Interviewer: The target is a Xanthomonadales toxin of the MqsR family, from a type II toxin-antitoxin system: MVTQPPERKADADYSLTRVHELANRESVHYAGTRVQVDVANLGYGLEEICACLSSLRPTDFSHAERYTPRGPWHDVYKLAWGLPGRAPDDLYVKFRMDDDVLVIELCSFHQHR

The starting design, our first template, is a 63-residue minibinder: DEVELDEEEEEIFDAVDEFYDMGEIPYVEEIFANLPEEQARRIMTKLIQVREELLAREAARAA

Predicted structure:
């Protein structure tokens, strides 16, 4: 295999203030098929997704990555999160925002490892 | 019957799944241009399986 791993950087590409604003308005779309299956397998819906995204902190940030040189950056967060009264899930959360910053495009939302 | 991807393949799968769903086909083509054909085939087979799973879930919810 001659391909390189995705390009990574240590700084988030998207403002958490904007992430929280969009999540609070439920301006979240699924970008991909597997993310929808994974969310359903966790027993989550849009409300849970938005609550999780609203809770992201800078200390949860892992890295940003992009898959092609001209493609969009994606921010990756890793955190323990769950509904009250249940054990938290150990989540891998990845998203991007397009140029107009009107919606969070959720790309990954699953237990990591 | 079910395809299992290794860790590197899972990252590639996620990118392809996203870009395909978003209609960003040139990015998909760029990724596949840098993969062995066998690996690209495994990823596409997994995409079909995941899409079938989503459709089955939607059908069950509507019933």
């Amino acid at each position: 295999m001659v391909t390189q791993p995705p390009e990574r950087k240590a700084d988030a590409d998207y403002s958490l203030t904007r992430v929280h604003e969009l999540a609070n308005r439920e301006s979240v779309h699924y970008a991909g098929t597997r993310v929808q299956v994974d969310v359903a397998n966790l027993g989550y819906g849009l409300e849970e997704i938005c609550a999780c995204l609203s809770s992201l902190r800078p200390t949860d940030f892992s890295h940003a990555e992009r898959y092609t040189p001209r493609g969009p950056w994606h921010d990756v967060y890793k955190l323990a999160w769950g509904l009250p009264g249940r054990a938290p899930d150990d989540l891998y959360v990845k998203f991007r925002m397009d140029d107009d910053v009107l919606v969070i495009e959720l790309c990954s939302f699953h237990q990591h490892r | 019957d079910e395809v299992e991807l290794d860790e590197e393949e899972e990252e590639i799968f996620d990118a392809v799944d996203e870009f395909y769903d978003m209609g960003e086909i040139p990015y998909v083509e760029e990724i596949f241009a840098n993969l062995p054909e066998e690996q690209a085939r495994r990823i596409m087979t997994k995409l079909i399986q995941v899409r079938e799973e989503l459709l089955a879930r939607e059908a069950a919810r509507a019933a």

Where do they meet?

Designer: The binder's first helix runs past target Gly32, Thr33, Arg34, Tyr67, His74 and Arg96. Its second meets the target loop around Arg70, and its third lies along the target helix carrying Val37. All structures and outcomes here are model predictions, so experiments might disagree.

Interviewer: Does E11F with V50Q make a better or worse binder?

Designer: A far worse one, by prediction. Binder Glu11 sits near the like-charged target Glu65, while binder Val50 rests against target Thr33 and Arg34. The mutant cannot be placed reliably, so contacts cannot explain the loss.

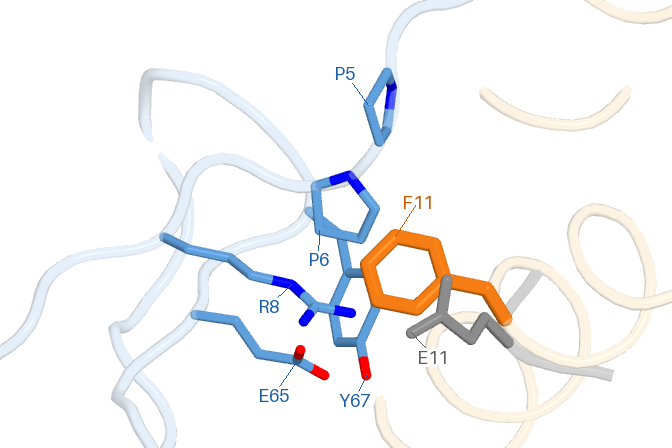
E11F overlaid on the template's pose near target Pro6, Glu65 and Tyr67, with the old side chain gray, the new orange and target residues blue. Only one of the repeated predictions is pictured each time, with dashes for its possible hydrogen bonds; the text follows the consensus of the predictions, so the two can differ.

Interviewer: Does the F13N, A15I, D21S mutant retain, exceed or fall short of the template's binding?

Designer: It is predicted to fall far short. The original first-helix residues touch target Arg34, Tyr67 and Gly32, respectively. No dependable pose emerges, and no single mutation can be blamed.

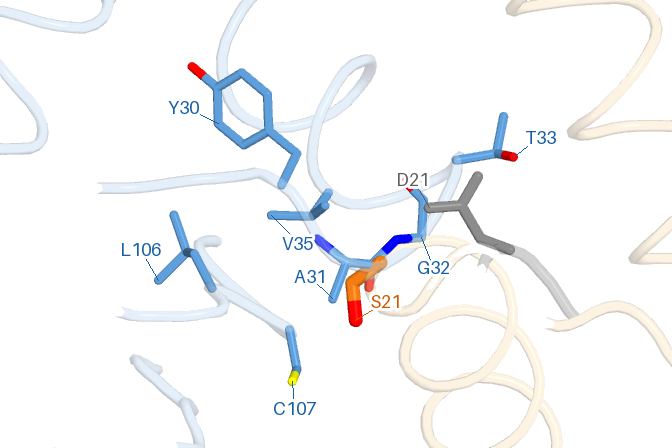
D21S overlaid on the template's pose near target Ala31, Gly32 and Thr33.

Interviewer: Where does F19L with E58Q land relative to the template?

Designer: Far below it in predicted binding. Binder Phe19 lies against target Tyr67 and Pro72, whereas leucine only grazes target Thr68. Binder Asp21 also loses its hydrogen bond to target Gly32. Since binder Glu58 hardly meets the target, the missing ring seems the likelier cause.

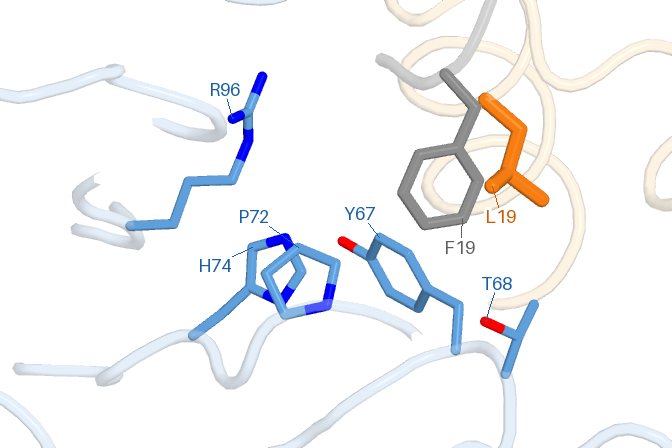
F19L beside target Tyr67, Thr68 and Pro72.

Interviewer: True or false: the E18P, F19R, N34Q mutant binds less tightly.

Designer: True, far less in the model, with no reliable placement. Binder Glu18 normally hydrogen-bonds to target His74 and forms a salt bridge with target Arg96. Proline could both remove those links and distort the helix, though the binder also gives up its Phe19 ring and peripheral Asn34.

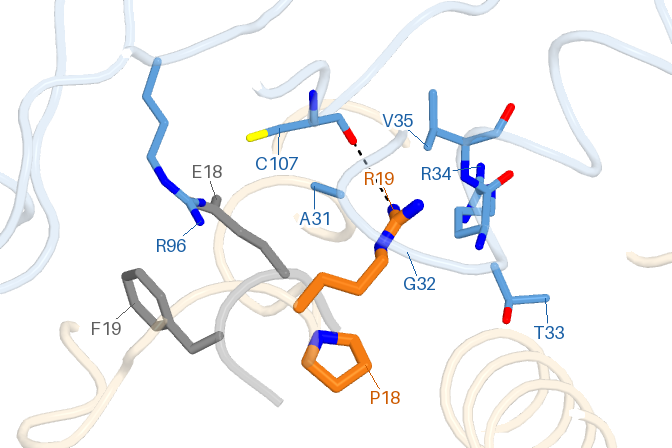
F19R and E18P with target Ala31, Arg96 and Cys107.

Interviewer: What is E18K with D21Q likely to do?

Designer: Greatly diminish predicted binding. The pose is uncertain, but lysine would bring positive charge toward target Arg96, and glutamine may be too long to fit against target Gly32 as aspartate does.

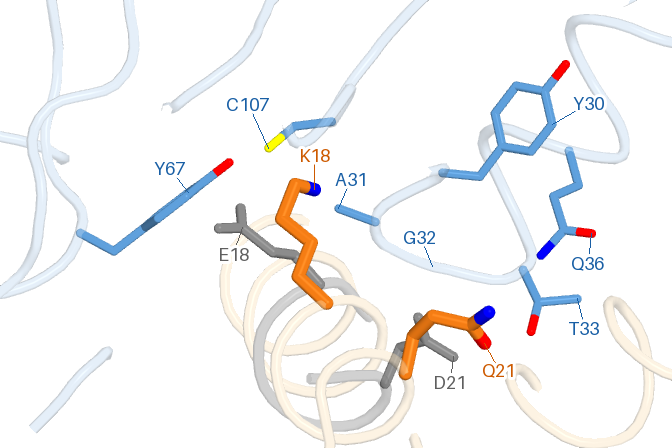
E18K and D21Q with target Gly32, Tyr67 and Cys107.

Interviewer: Does D21S with Y27H raise, lower or preserve binding?

Designer: It raises predicted binding, and this mutant becomes the template. Binder Ser21 keeps the hydrogen bond to target Gly32's backbone, suggesting that charge is unnecessary there. On the second helix, His27 still touches target Arg70 but loses tyrosine's bond to that backbone and its contacts with target Gly71 and Pro72. The contacts do not explain the gain.

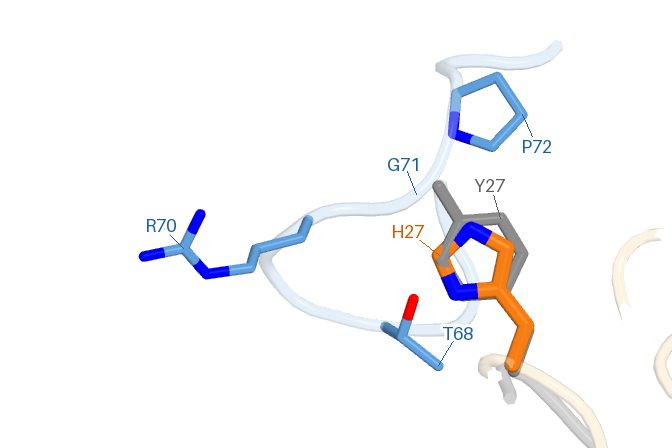
Y27H beside target Arg70, Gly71 and Pro72.

Interviewer: Is the binder better or worse with D17S and M22W?

Designer: Far worse, the model says, without a trustworthy pose. Binder Asp17 hydrogen-bonds to the backbone of target Thr33 and Arg34, while binder Met22 fits against target Ala31, Arg96 and Glu105. Serine may be too short, or tryptophan too bulky.

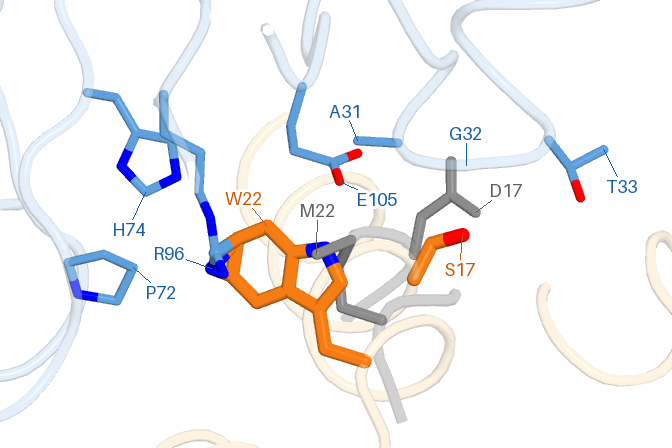
M22W and D17S with target Ala31, Thr33, Arg96 and Glu105.

Interviewer: Does D17N with E18T match, exceed or fall short of the template?

Designer: Its computed binding falls far short, and its placement is unresolved. Both binder carboxylates disappear, which plausibly weakens the links to target Thr33 and Arg34 on one side and His74 and Arg96 on the other.

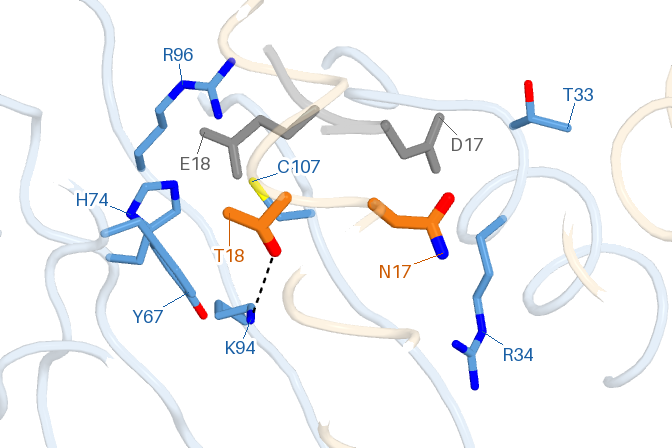
E18T and D17N with target Thr33, Arg34, His74 and Arg96.

Interviewer: Where does E18Q with M22D land?

Designer: Far below the template, by prediction. Binder Gln18 hydrogen-bonds to target His74 and Arg96, and binder Asp22 trades methionine's packing for a salt bridge to that arginine. However, the salt bridges from binder positions 18 and 24 vanish, as does Ser21's hydrogen bond. Relocating the charge apparently cannot compensate.

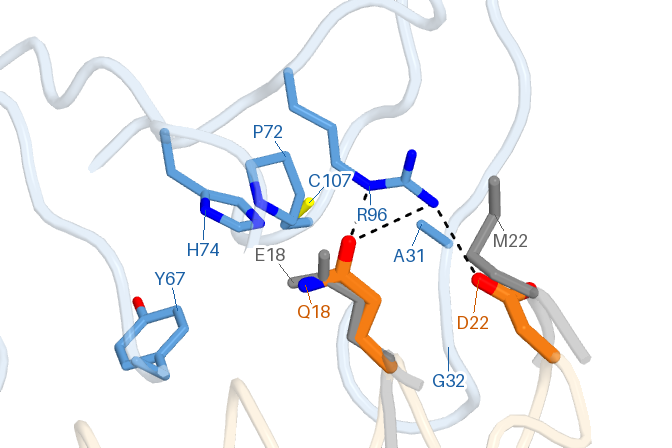
E18Q and M22D with target His74, Arg96 and Cys107.

Interviewer: True or false: E18N, S21A and M22F together weaken binding.

Designer: True, and the predicted loss is large. Binder Phe22 keeps methionine's partners, but Asn18 no longer engages target His74 or Arg96, and binder Ala21 loses the hydrogen bond to target Gly32. Packing seems a poor substitute for those polar links.

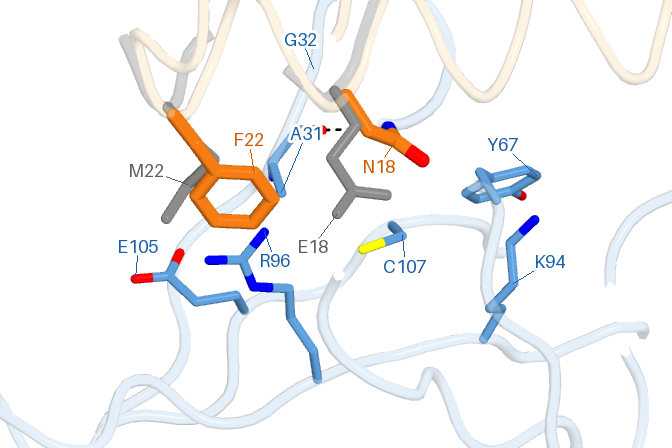
E18N and M22F with target Ala31, Arg96, Glu105 and Cys107.

Interviewer: What should we expect from F13I with E18D?

Designer: Much weaker modelled binding, with no settled pose. Aspartate keeps the charge but is one carbon shorter, so reach toward target Arg96 may matter. Removing the binder's ring from target Arg34 could also contribute.

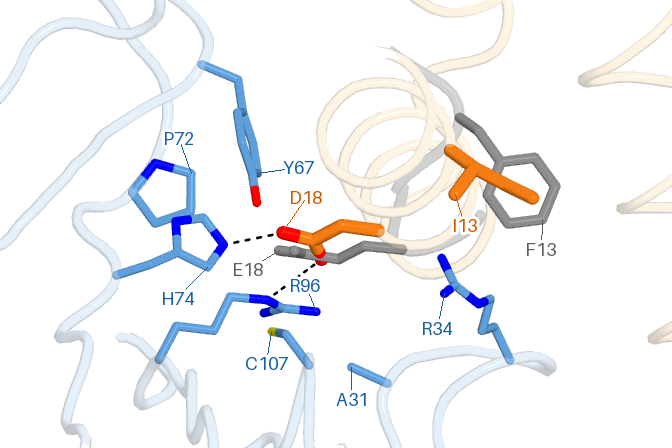
E18D and F13I with target Arg34, His74 and Arg96.

Interviewer: Does E11H with R57I raise, lower or preserve binding?

Designer: It raises computed binding, and both mutations enter the template. Binder Glu11 touches target Pro6, while histidine adds contact with target Pro5 and a hydrogen bond to target Gln4. On the third helix, Ile57 exchanges arginine's hydrogen bond to target Asn41 for nonpolar contact with target Val37 and Ala40. Either change could be responsible.

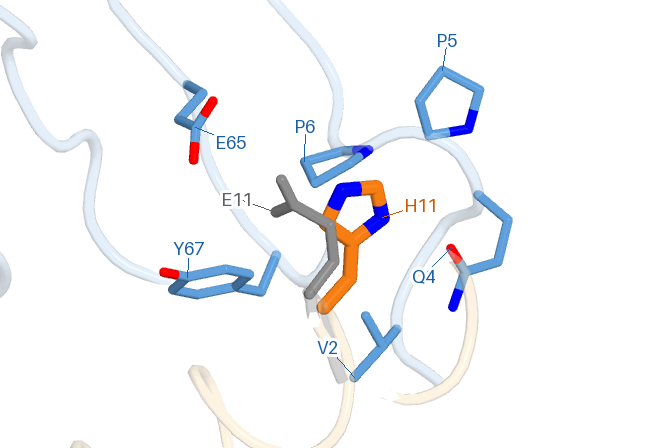
E11H beside target Gln4, Pro5 and Pro6.

Interviewer: Do E10Y and I57A make a better or worse binder?

Designer: A far worse one in the prediction. Binder Tyr10 loses glutamate's salt bridge with target Arg34, and binder Ala57 merely brushes target Ala40, probably being too small to cover that patch. The hydrogen bonds to target Gln4 also go.

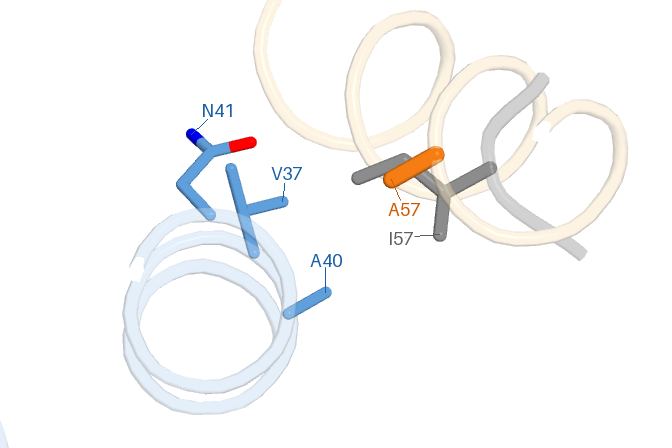
I57A beside target Val37, Ala40 and Asn41.

Interviewer: Does the I12H, S21L, E30Y mutant retain, exceed or fall short of the template's binding?

Designer: It is expected to fall far short. Binder position 12 loses its packing against target Val2, position 21 its hydrogen bond to target Gly32, and position 30 its salt bridge with target Arg70. Leucine has no hydroxyl to replace serine's, but the three effects cannot be separated.

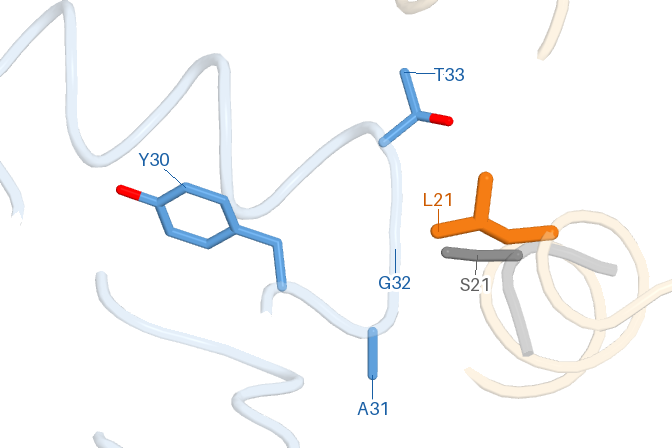
S21L beside target Ala31 and Gly32.

Interviewer: Where do F13L, A15V and E30Y leave the binder?

Designer: Below the template in predicted binding. Binder Leu13 still meets target Arg34, and binder Val15 touches target Val2 as well as Tyr67. Binder Tyr30 reaches target Met1 but forfeits the salt bridge to target Arg70. That loss, along with the vanished bonds to target Gln4, may outweigh the added packing.

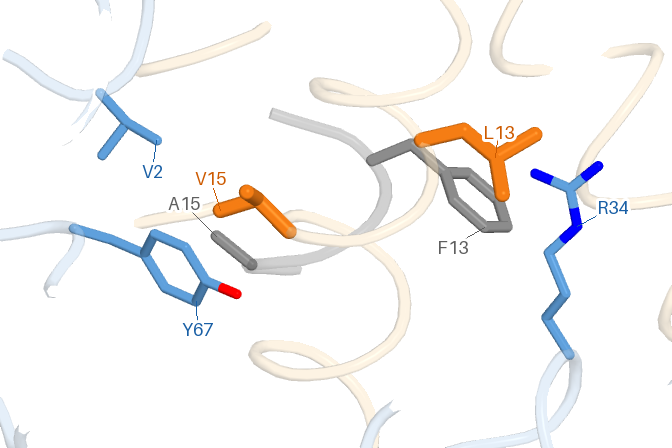
A15V and F13L with target Val2, Arg34 and Tyr67.

Interviewer: True or false: the F19Y, R51Q mutant binds less tightly.

Designer: False; predicted binding is roughly equal, and the template stays. Here, either ring at binder position 19 only skims the target around Tyr67 and Pro72, and either residue at binder position 51 just grazes target Thr33.

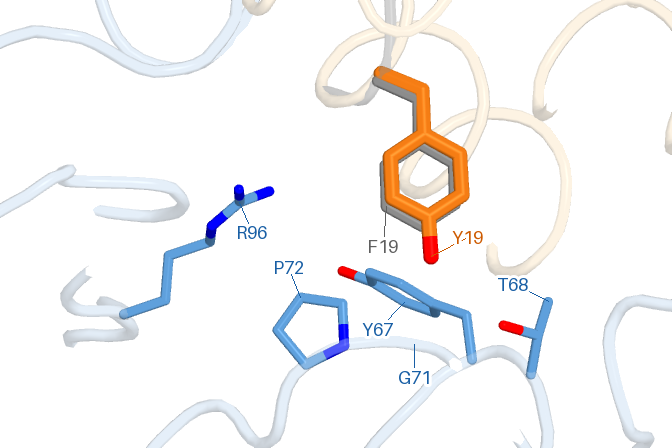
F19Y beside target Tyr67, Pro72 and Arg96.

Interviewer: What are H27Y, R51H and E53K likely to do?

Designer: Enhance binding, according to the model, so all three are kept. In the template, binder His27 has no stable partner, whereas tyrosine hydrogen-bonds to target Arg70's backbone and touches target Gly71. Binder Phe19 also regains its packing against target Tyr67. Contacts at binder positions 51 and 53 are unchanged, making tyrosine a plausible but unproven cause.

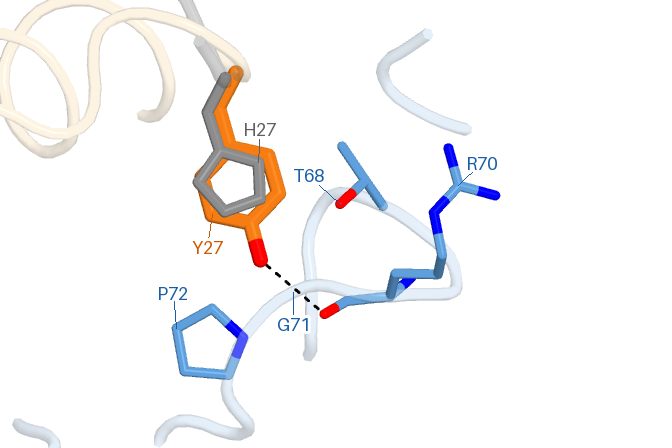
H27Y beside target Arg70, Gly71 and Pro72.

Interviewer: Which design is best overall?

Designer: That mutant, whose interface is confidently modelled and whose predicted binding is far better than the start's. It carries E11H, D21S, R51H, E53K and R57I, with Tyr27 restored: DEVELDEEEEHIFDAVDEFYSMGEIPYVEEIFANLPEEQARRIMTKLIQVHEKLLAIEAARAA

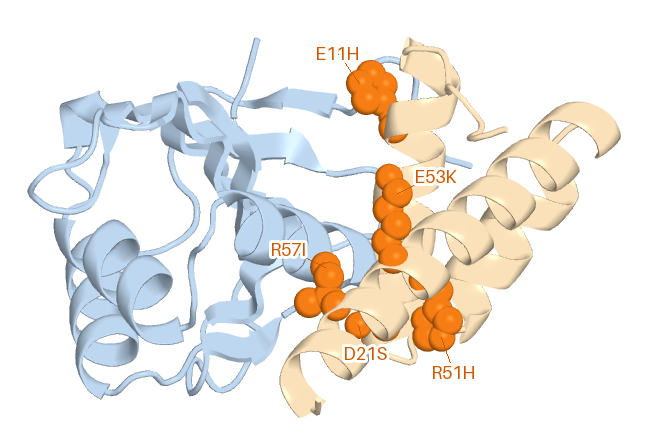
The final complex, with the target pale blue, the binder pale orange and side chains that differ from the start as orange spheres.

Interviewer: What does this target want from a binder?

Designer: The predictions favor an acidic first helix, with binder Glu10 and Asp14 pairing with target Arg34, binder Asp17 bonding to the backbone of target Thr33 and Arg34, and binder Glu18 reaching target His74 and Arg96. Around them, they favor binder Phe13, an aromatic ring at 19, a small hydrogen-bonding residue at 21 and methionine at 22.

At the edges, they favor binder His11 and Ile12 against the target's N-terminal segment, binder Tyr27 and Glu30 beside target Arg70, and nonpolar binder residues at 50, 54 and 57 along the target helix.

Because the mutations come in groups, individual preferences remain inferences. Still, every mutant replacing binder Asp17 or Glu18 is predicted to bind far worse, even with similar side chains. The predictions argue for keeping both, and against leucine at binder position 19, a nonpolar residue at 21 or alanine at 57.